The target is peptide methionine sulfoxide reductase MsrB.

Target sequence: MTKTSKDWKTKLTPEQYNVCFLKGTEPPGSGKYYKHAEEGMYVCVVCKNQLFSSDTKYDSGTGWPAFWEIAKASAIKKSEDRSLGMVRTEVTCANCGSHLGHVFDDGPKPTGLRYCINSLALEFIPTGKSPAR

Starting nanobody, numbered sequentially along the chain: QVQLVESGGGLVQAGGSLRLSCAASGSFVYVLDAGWYRQAPGKERELVAAINMQGLEDYADSVKGRFTISRDNAKNTVYLQMNSLKPEDTAVYYCNFILVEPEGGGYVVESYWGKGTPVTVSS

Modelled complex:
Amino acid sequence: MTKTSKDWKTKLTPEQYNVCFLKGTEPPGSGKYYKHAEEGMYVCVVCKNQLFSSDTKYDSGTGWPAFWEIAKASAIKKSEDRSLGMVRTEVTCANCGSHLGHVFDDGPKPTGLRYCINSLALEFIPTGKSPAR
Amino acid sequence: QVQLVESGGGLVQAGGSLRLSCAASGSFVYVLDAGWYRQAPGKERELVAAINMQGLEDYADSVKGRFTISRDNAKNTVYLQMNSLKPEDTAVYYCNFILVEPEGGGYVVESYWGKGTPVTVSS
């Protein structure tokens, strides 16, 4: 069972903790995956659940990694977020509940969606490699 | 240090019910995931049920509809309500917590296991 493997022993920086568990947002343009373009899979930094494929990544011009589709139907959970005097749709990792970011309806075809995701919530796995265990 | 205290096991007749509980205490700052695993003699340990910090539940197919997991975040306690018990549910039940702890200027996410609670379902 993947939840009980030694791969659950994961070290997090204070910045990663703030995003994943305290619903923080990394500063725009600061994330290592904002302009990252290598082929592969973006997984949850905490539990390594597959979240977004590089195939759906695009440059939104917003300062955060953007994706127009999730990697698989069960990758994320959506919920209403009324913080900051706004109504937004929060996205969290469906496996561990870590905060990832938000989804908006101003994205490109084919979905029209923009998943605006913190780099600090992600780990990148290049094509042909396995996530850390 | 982290301590897990399990309770609620024992002997019960088929068709009966038991409620397991497991409380975590110690120097952690967040409970990411909590759950129950079981191991019958001669078998591998298997997931029974888990619940994450947002309340998302996951069950083994063999227990769906009969077992219910829940958590009390204020007490850092996870519960497993086991109804309609069958002899094949006989096993040692282990609680499992995935915890976030301060370490070395950062944090670590790590799995902790209870010592196990025997459950015997007689026919």

All structures and outcomes here come from computation, not from an assay.

## Variant 1: D33I

D33I against the starting design, our first reference: the advantage in predicted binding goes to the variant. The binder's D33, in CDR1, has no steady partner, whereas isoleucine packs against the target's K3 and C96. The likely lesson is that a charged residue contributing little at an interface can profitably give way to a hydrophobic one that reaches the surface. D33I becomes the reference.

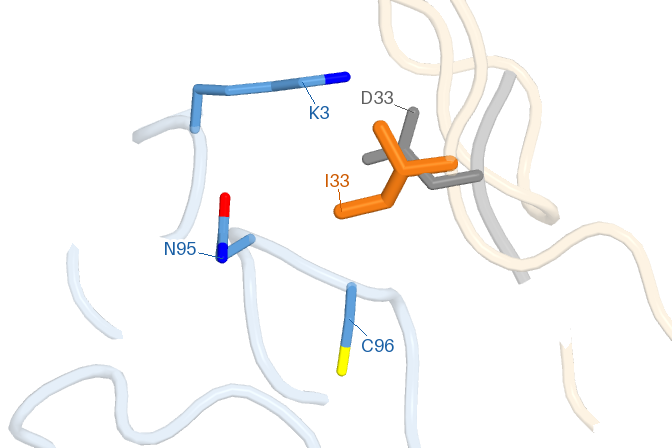
D33I beside target K3, N95 and C96, with the old side chain in gray, the new one in orange and target residues in blue. Dashes in these pictures mark polar contacts in a single prediction; the text follows the consensus of the predictions, so the two can differ.

## Variant 2: A50L+Y107R

If A50L+Y107R were made, binding would be expected to suffer badly. In the reference, A50 in CDR2 only grazes the target's M1, while Y107 in CDR3 lies against target P14 and Y17 and shares a backbone hydrogen bond with target L12. The variant cannot be placed reliably on the target, so its contacts are unknown. Losing the aromatic ring is a plausible cause, but the two replacements cannot be judged separately. Neither is kept.

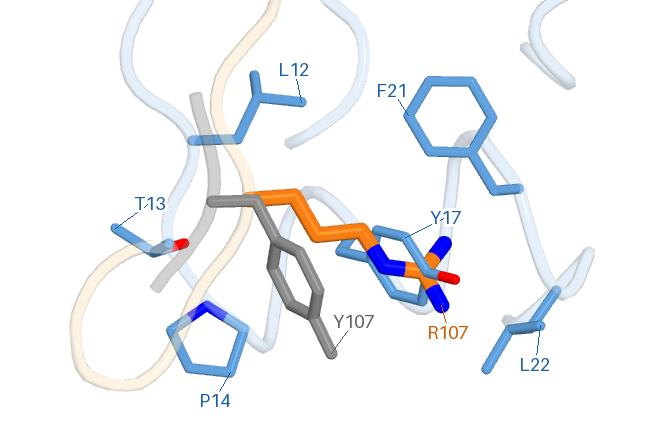
Y107R laid onto the reference pose, with target L12, T13, P14, Y17, F21 and L22.

## Variant 3: L32I

In silico, L32I should raise affinity for the target. Both side chains at this CDR1 position touch target F21 and C96, and the contacts that change are in CDR2. Binder M53 gains target S98, binder L56 gains target K77, and binder Q54 moves its hydrogen bond from target T92 to the backbone of G97. Binder N52 loses target M1.

Isoleucine branches closer to the backbone than leucine, which may seat the neighboring loop a little differently. L32I is carried forward.

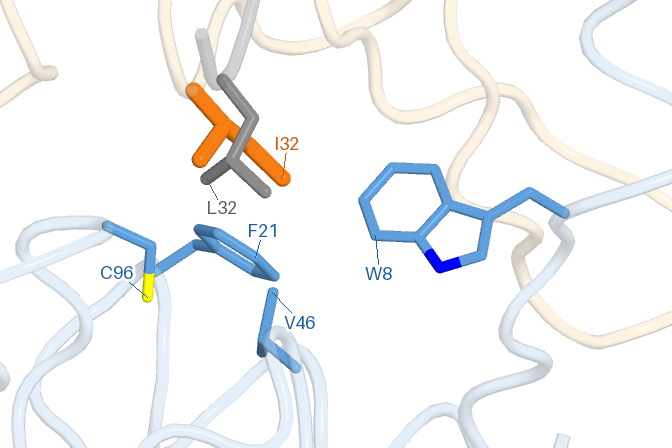
L32I among target W8, F21, V46 and C96.

## Variant 4: V109L+S111V

In the V109L+S111V variant, the modelled interaction is roughly preserved. Both positions lie in CDR3. Leucine 109 retains the backbone hydrogen bond to target T10 and the contact with L12, and trades packing against T10 for W8 and V46. Binder residue 111 touches target W8 as either serine or valine. Meanwhile, binder V108 and E110 stop packing against target K9, which may offset any gain. The reference stays.

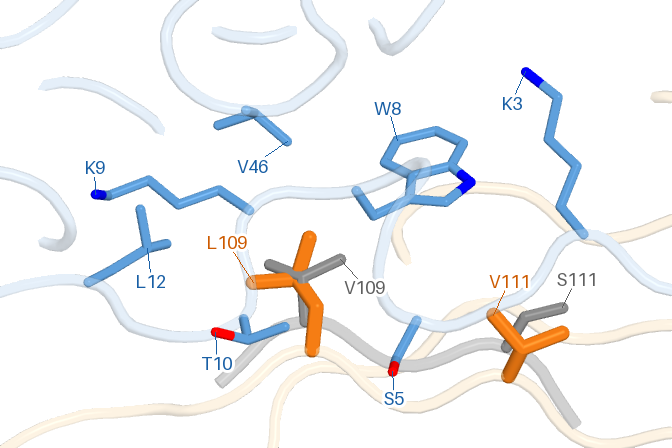
V109L+S111V with target W8, K9, T10, L12 and V46.

## Variant 5: L56Y

Here is the takeaway for L56Y: predicted binding deteriorates sharply. L56, in CDR2, rests against target K77 and A94, and with tyrosine there is no trustworthy model of the complex. The larger, rigid ring may be hard to accommodate in this particular design, though no contacts are available to show it. Leucine is retained.

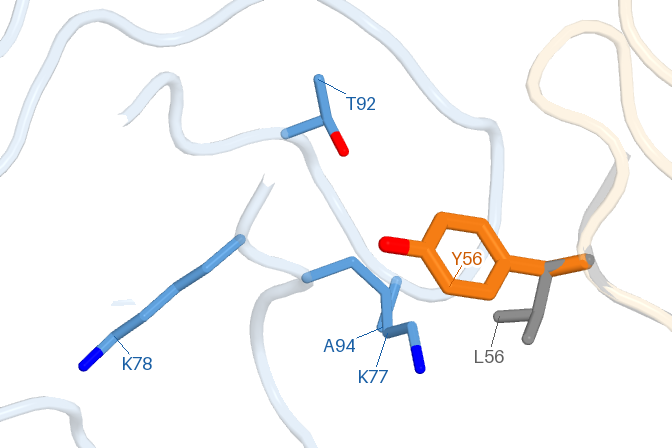
L56Y laid onto the reference pose, near target K77, K78, T92 and A94.

## Variant 6: Y107D

Predicted binding after Y107D is greatly reduced. The binder's tyrosine offers a broad face to target P14 and Y17, alongside its backbone bond to L12, whereas the aspartate variant finds no dependable binding position. Aromatic rings stack well against proline and other rings, and a short, charged side chain is probably a poor substitute. The replacement is dropped.

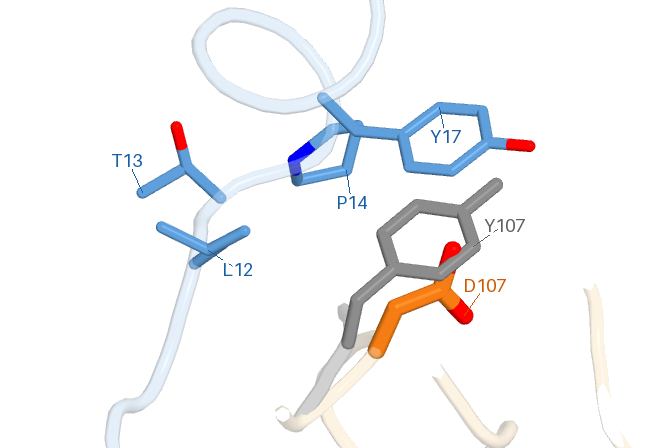
Y107D laid onto the reference pose, with target L12, T13, P14 and Y17.

## Variant 7: Y30A

Y30A against the reference: a tie in predicted binding. Y30, in CDR1, leans on target F21, while alanine makes no lasting contact. Binder L56 also loses target K77, and binder S111 loses target W8. A visible contact is therefore not always a necessary one, perhaps here because other binder residues also cover F21. With nothing gained, the reference keeps Y30.

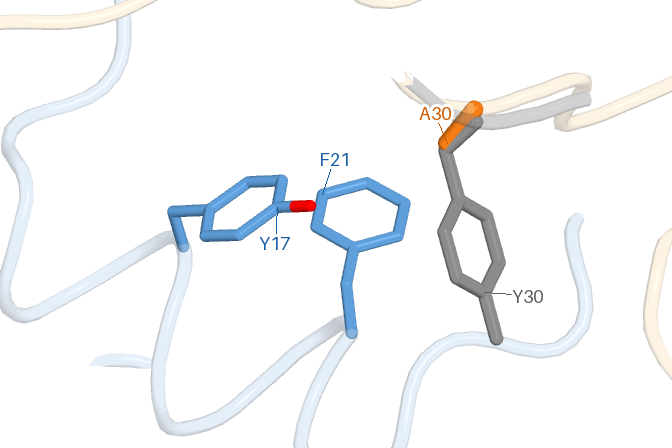
Y30A beside target Y17 and F21.

## Variant 8: V100S

If V100S were made, the prediction is that binding would be severely compromised. V100, in CDR3, nestles against the rings of target Y17 and F21. With serine, the binder's placement becomes uncertain. A smaller, polar side chain probably leaves this hydrophobic patch poorly filled. Compare binder Y30, which also touches F21 but can be trimmed at little cost. V100 stays.

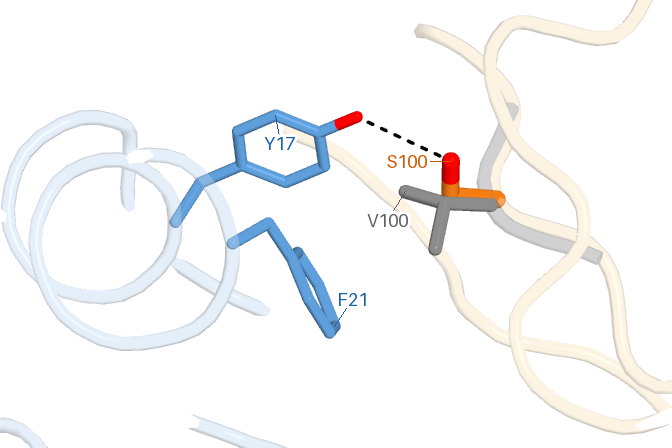
V100S facing target Y17 and F21.

## Variant 9: Y107H

By computation, Y107H should lower affinity substantially. Histidine preserves the backbone bond to target L12 and the packing against Y17, but loses P14. Elsewhere, binder V29 and M53 lose target Y17 and S98, respectively. Binder I33 gains target N95, and binder N52 and Q54 form hydrogen bonds to the target's A94 backbone and T92, without rescuing the result.

Together with Y107D, this suggests that the site needs a large aromatic face spanning both P14 and Y17. The reference is unchanged.

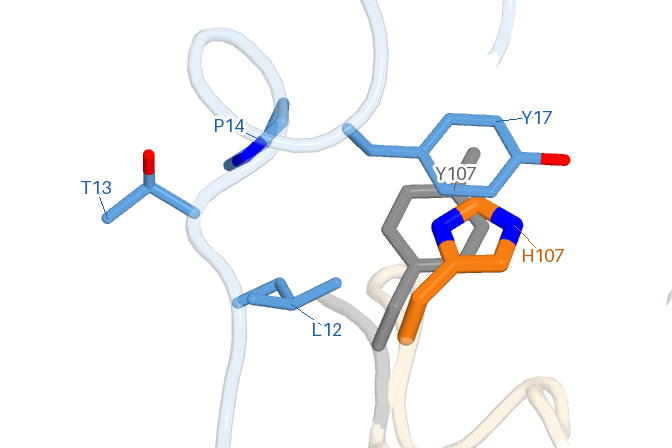
Y107H with target L12, T13, P14 and Y17.

## Variant 10: V108N

In the V108N variant, the computed interaction is about as strong as before. V108, in CDR3, packs against target K9, whereas asparagine only brushes T10 and K11. The salt bridge from binder E110 to target K9 also disappears, as does the contact between binder S111 and target W8. These contacts seem to carry little weight, in contrast to those of tyrosine at neighboring position 107. V108N is not adopted.

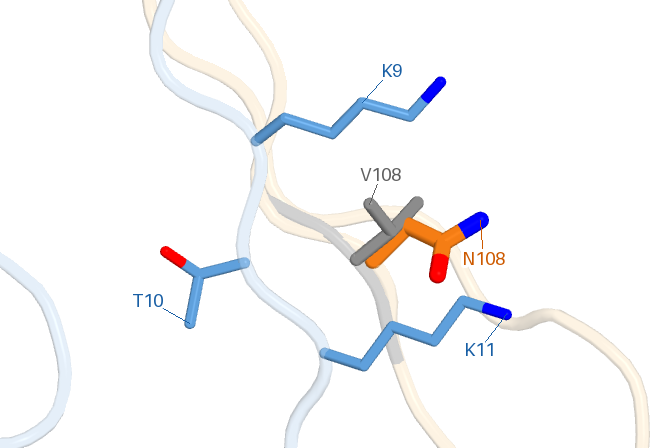
V108N near target K9, T10 and K11.

## Variant 11: Q54R

The takeaway for Q54R is that predicted binding improves. At this CDR2 position, arginine keeps glutamine's packing against target T92 and G97 and its hydrogen bond to the G97 backbone, then adds a salt bridge to target E90. It also brings its positive charge near target K23, and binder V108 loses target K9. The new ion pair apparently outweighs these costs, helped by leaving the existing local contacts intact. Q54R enters the reference.

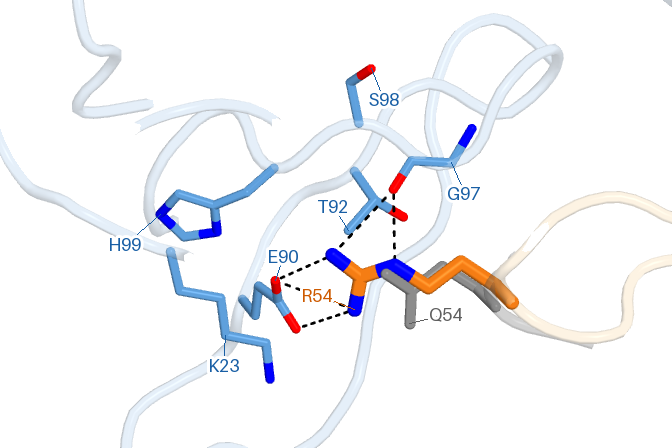
Q54R with target K23, E90, T92, G97, S98 and H99.

## Variant 12: L56Y

Expected binding after L56Y, now on the reference containing R54, is much reduced. Leucine and tyrosine both pack against target K77, so the contacts do not explain the drop. The reference keeps leucine.

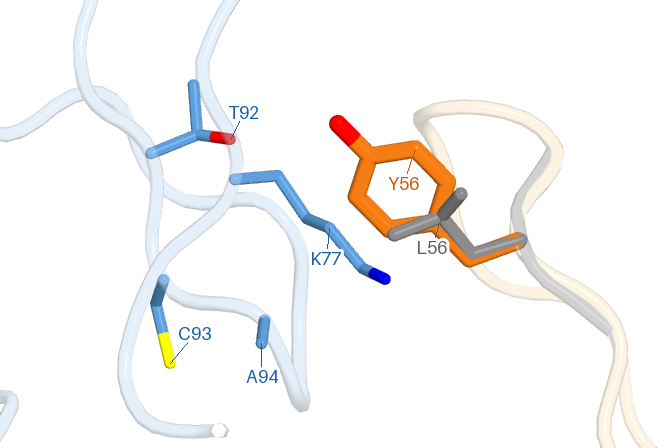
L56Y beside target K77, T92, C93 and A94.

## Variant 13: V109Q

V109Q against the reference: a large predicted advantage to the reference. In the current model, binder V109 sits against target W8, L12 and V46 while its backbone pairs with that of T10. Glutamine yields no reliable arrangement of the two proteins. Since leucine is tolerated here in V109L+S111V, the likelier problem is polarity: an amide is costly to bury among hydrophobic side chains. V109Q is discarded.

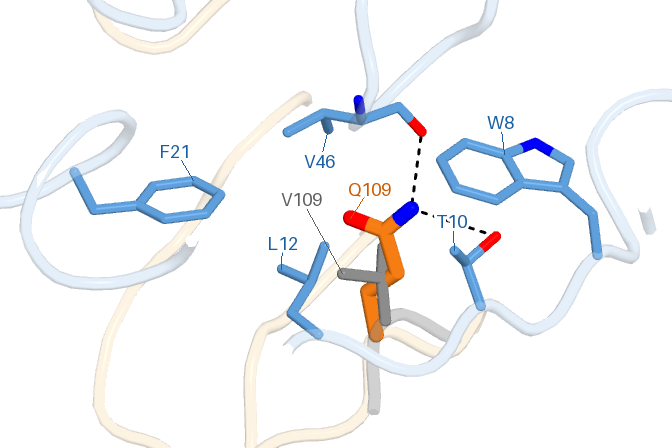
V109Q among target W8, T10, L12, F21 and V46.

## Variant 14: D58E+S111E

If D58E+S111E were made, binding would be expected to improve. D58, in CDR2, hardly reaches target K3, whereas the longer glutamate forms a hydrogen bond to the backbone of target M1. Binder I33 and A50 also gain packing against M1, and binder framework residue L47 gains target T2. In CDR3, S111 touches target D7 and shares a backbone bond with W8, and E111 exchanges both for packing against W8.

A closer fit around the target's N-terminus may explain the gain, but neither replacement is tested alone. Both are carried forward.

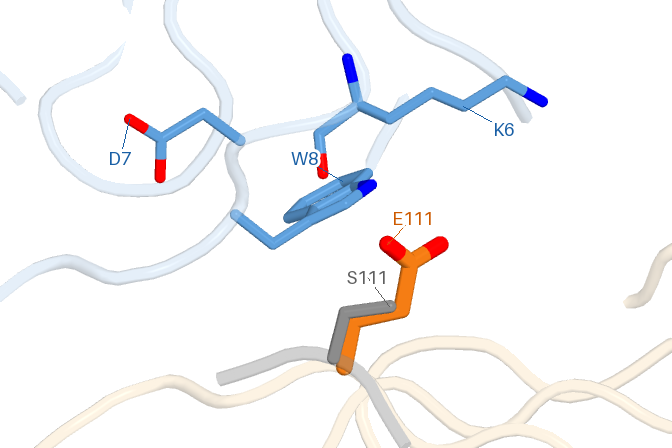
S111E beside target K6, D7 and W8.

## Variant 15: L56Y+E103D

In silico, L56Y+E103D should leave affinity about the same. Binder L56 contacts target M1 and K77, while tyrosine retains only K77. Binder L47 and A50 also lose target T2 and M1, respectively. Residue 103, in CDR3, merely skims target K11 with either acidic side chain.

The heavy penalty seen earlier with L56Y is absent, and the contacts do not say why. Either the changed reference or E103D could be responsible, so a replacement has to be judged in its sequence context. The reference stays.

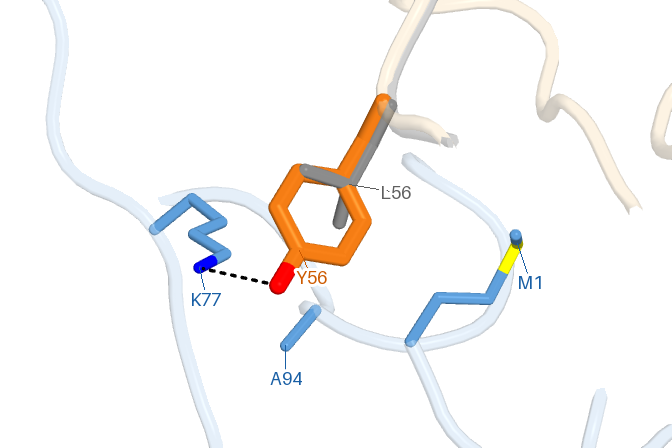
L56Y near target M1, K77 and A94.

## The resulting design

The best design is variant 14, which carries L32I+D33I+Q54R+D58E+S111E. Its predicted binding is far better than that of the starting nanobody, and its interface is modelled with confidence.

Final sequence: QVQLVESGGGLVQAGGSLRLSCAASGSFVYVIIAGWYRQAPGKERELVAAINMRGLEEYADSVKGRFTISRDNAKNTVYLQMNSLKPEDTAVYYCNFILVEPEGGGYVVEEYWGKGTPVTVSS

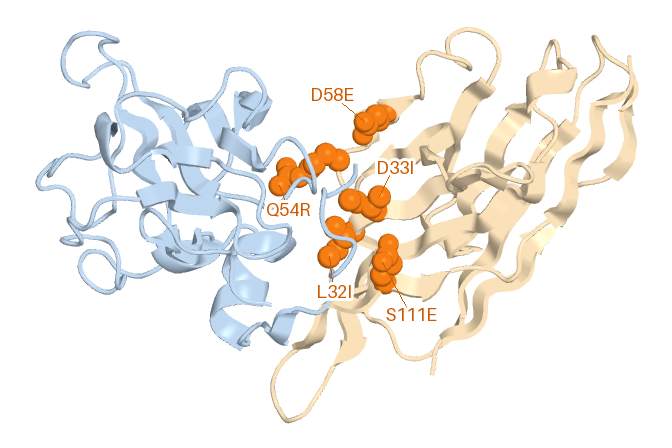
The whole final complex, with the target in pale blue, the binder in pale orange and side chains that differ from the start as orange spheres.

## What this target wants

The predictions favor a hydrophobic CDR3 anchor. That means tyrosine at binder position 107 against target P14 and Y17, valine at 100 against target Y17 and F21, and an aliphatic residue at 109 near target L12. Backbone hydrogen bonds from binder positions 107 and 109 align the loop with the target's strand at L12 and T10.

In CDR1, they favor isoleucine at both 32 and 33, around target C96. In CDR2, they favor arginine at 54, within reach of target E90. Glutamates at binder positions 58 and 111 are favored as a pair. Binder positions 30 and 108 appear more forgiving, accepting alanine and asparagine respectively, though without benefit.

The replacements to avoid are those that make the binder's anchor smaller or more polar: serine at 100, aspartate or histidine at 107, and glutamine at 109. At binder position 56, leucine is the safer choice, since variants with tyrosine are predicted to bind far worse or, at best, about as well.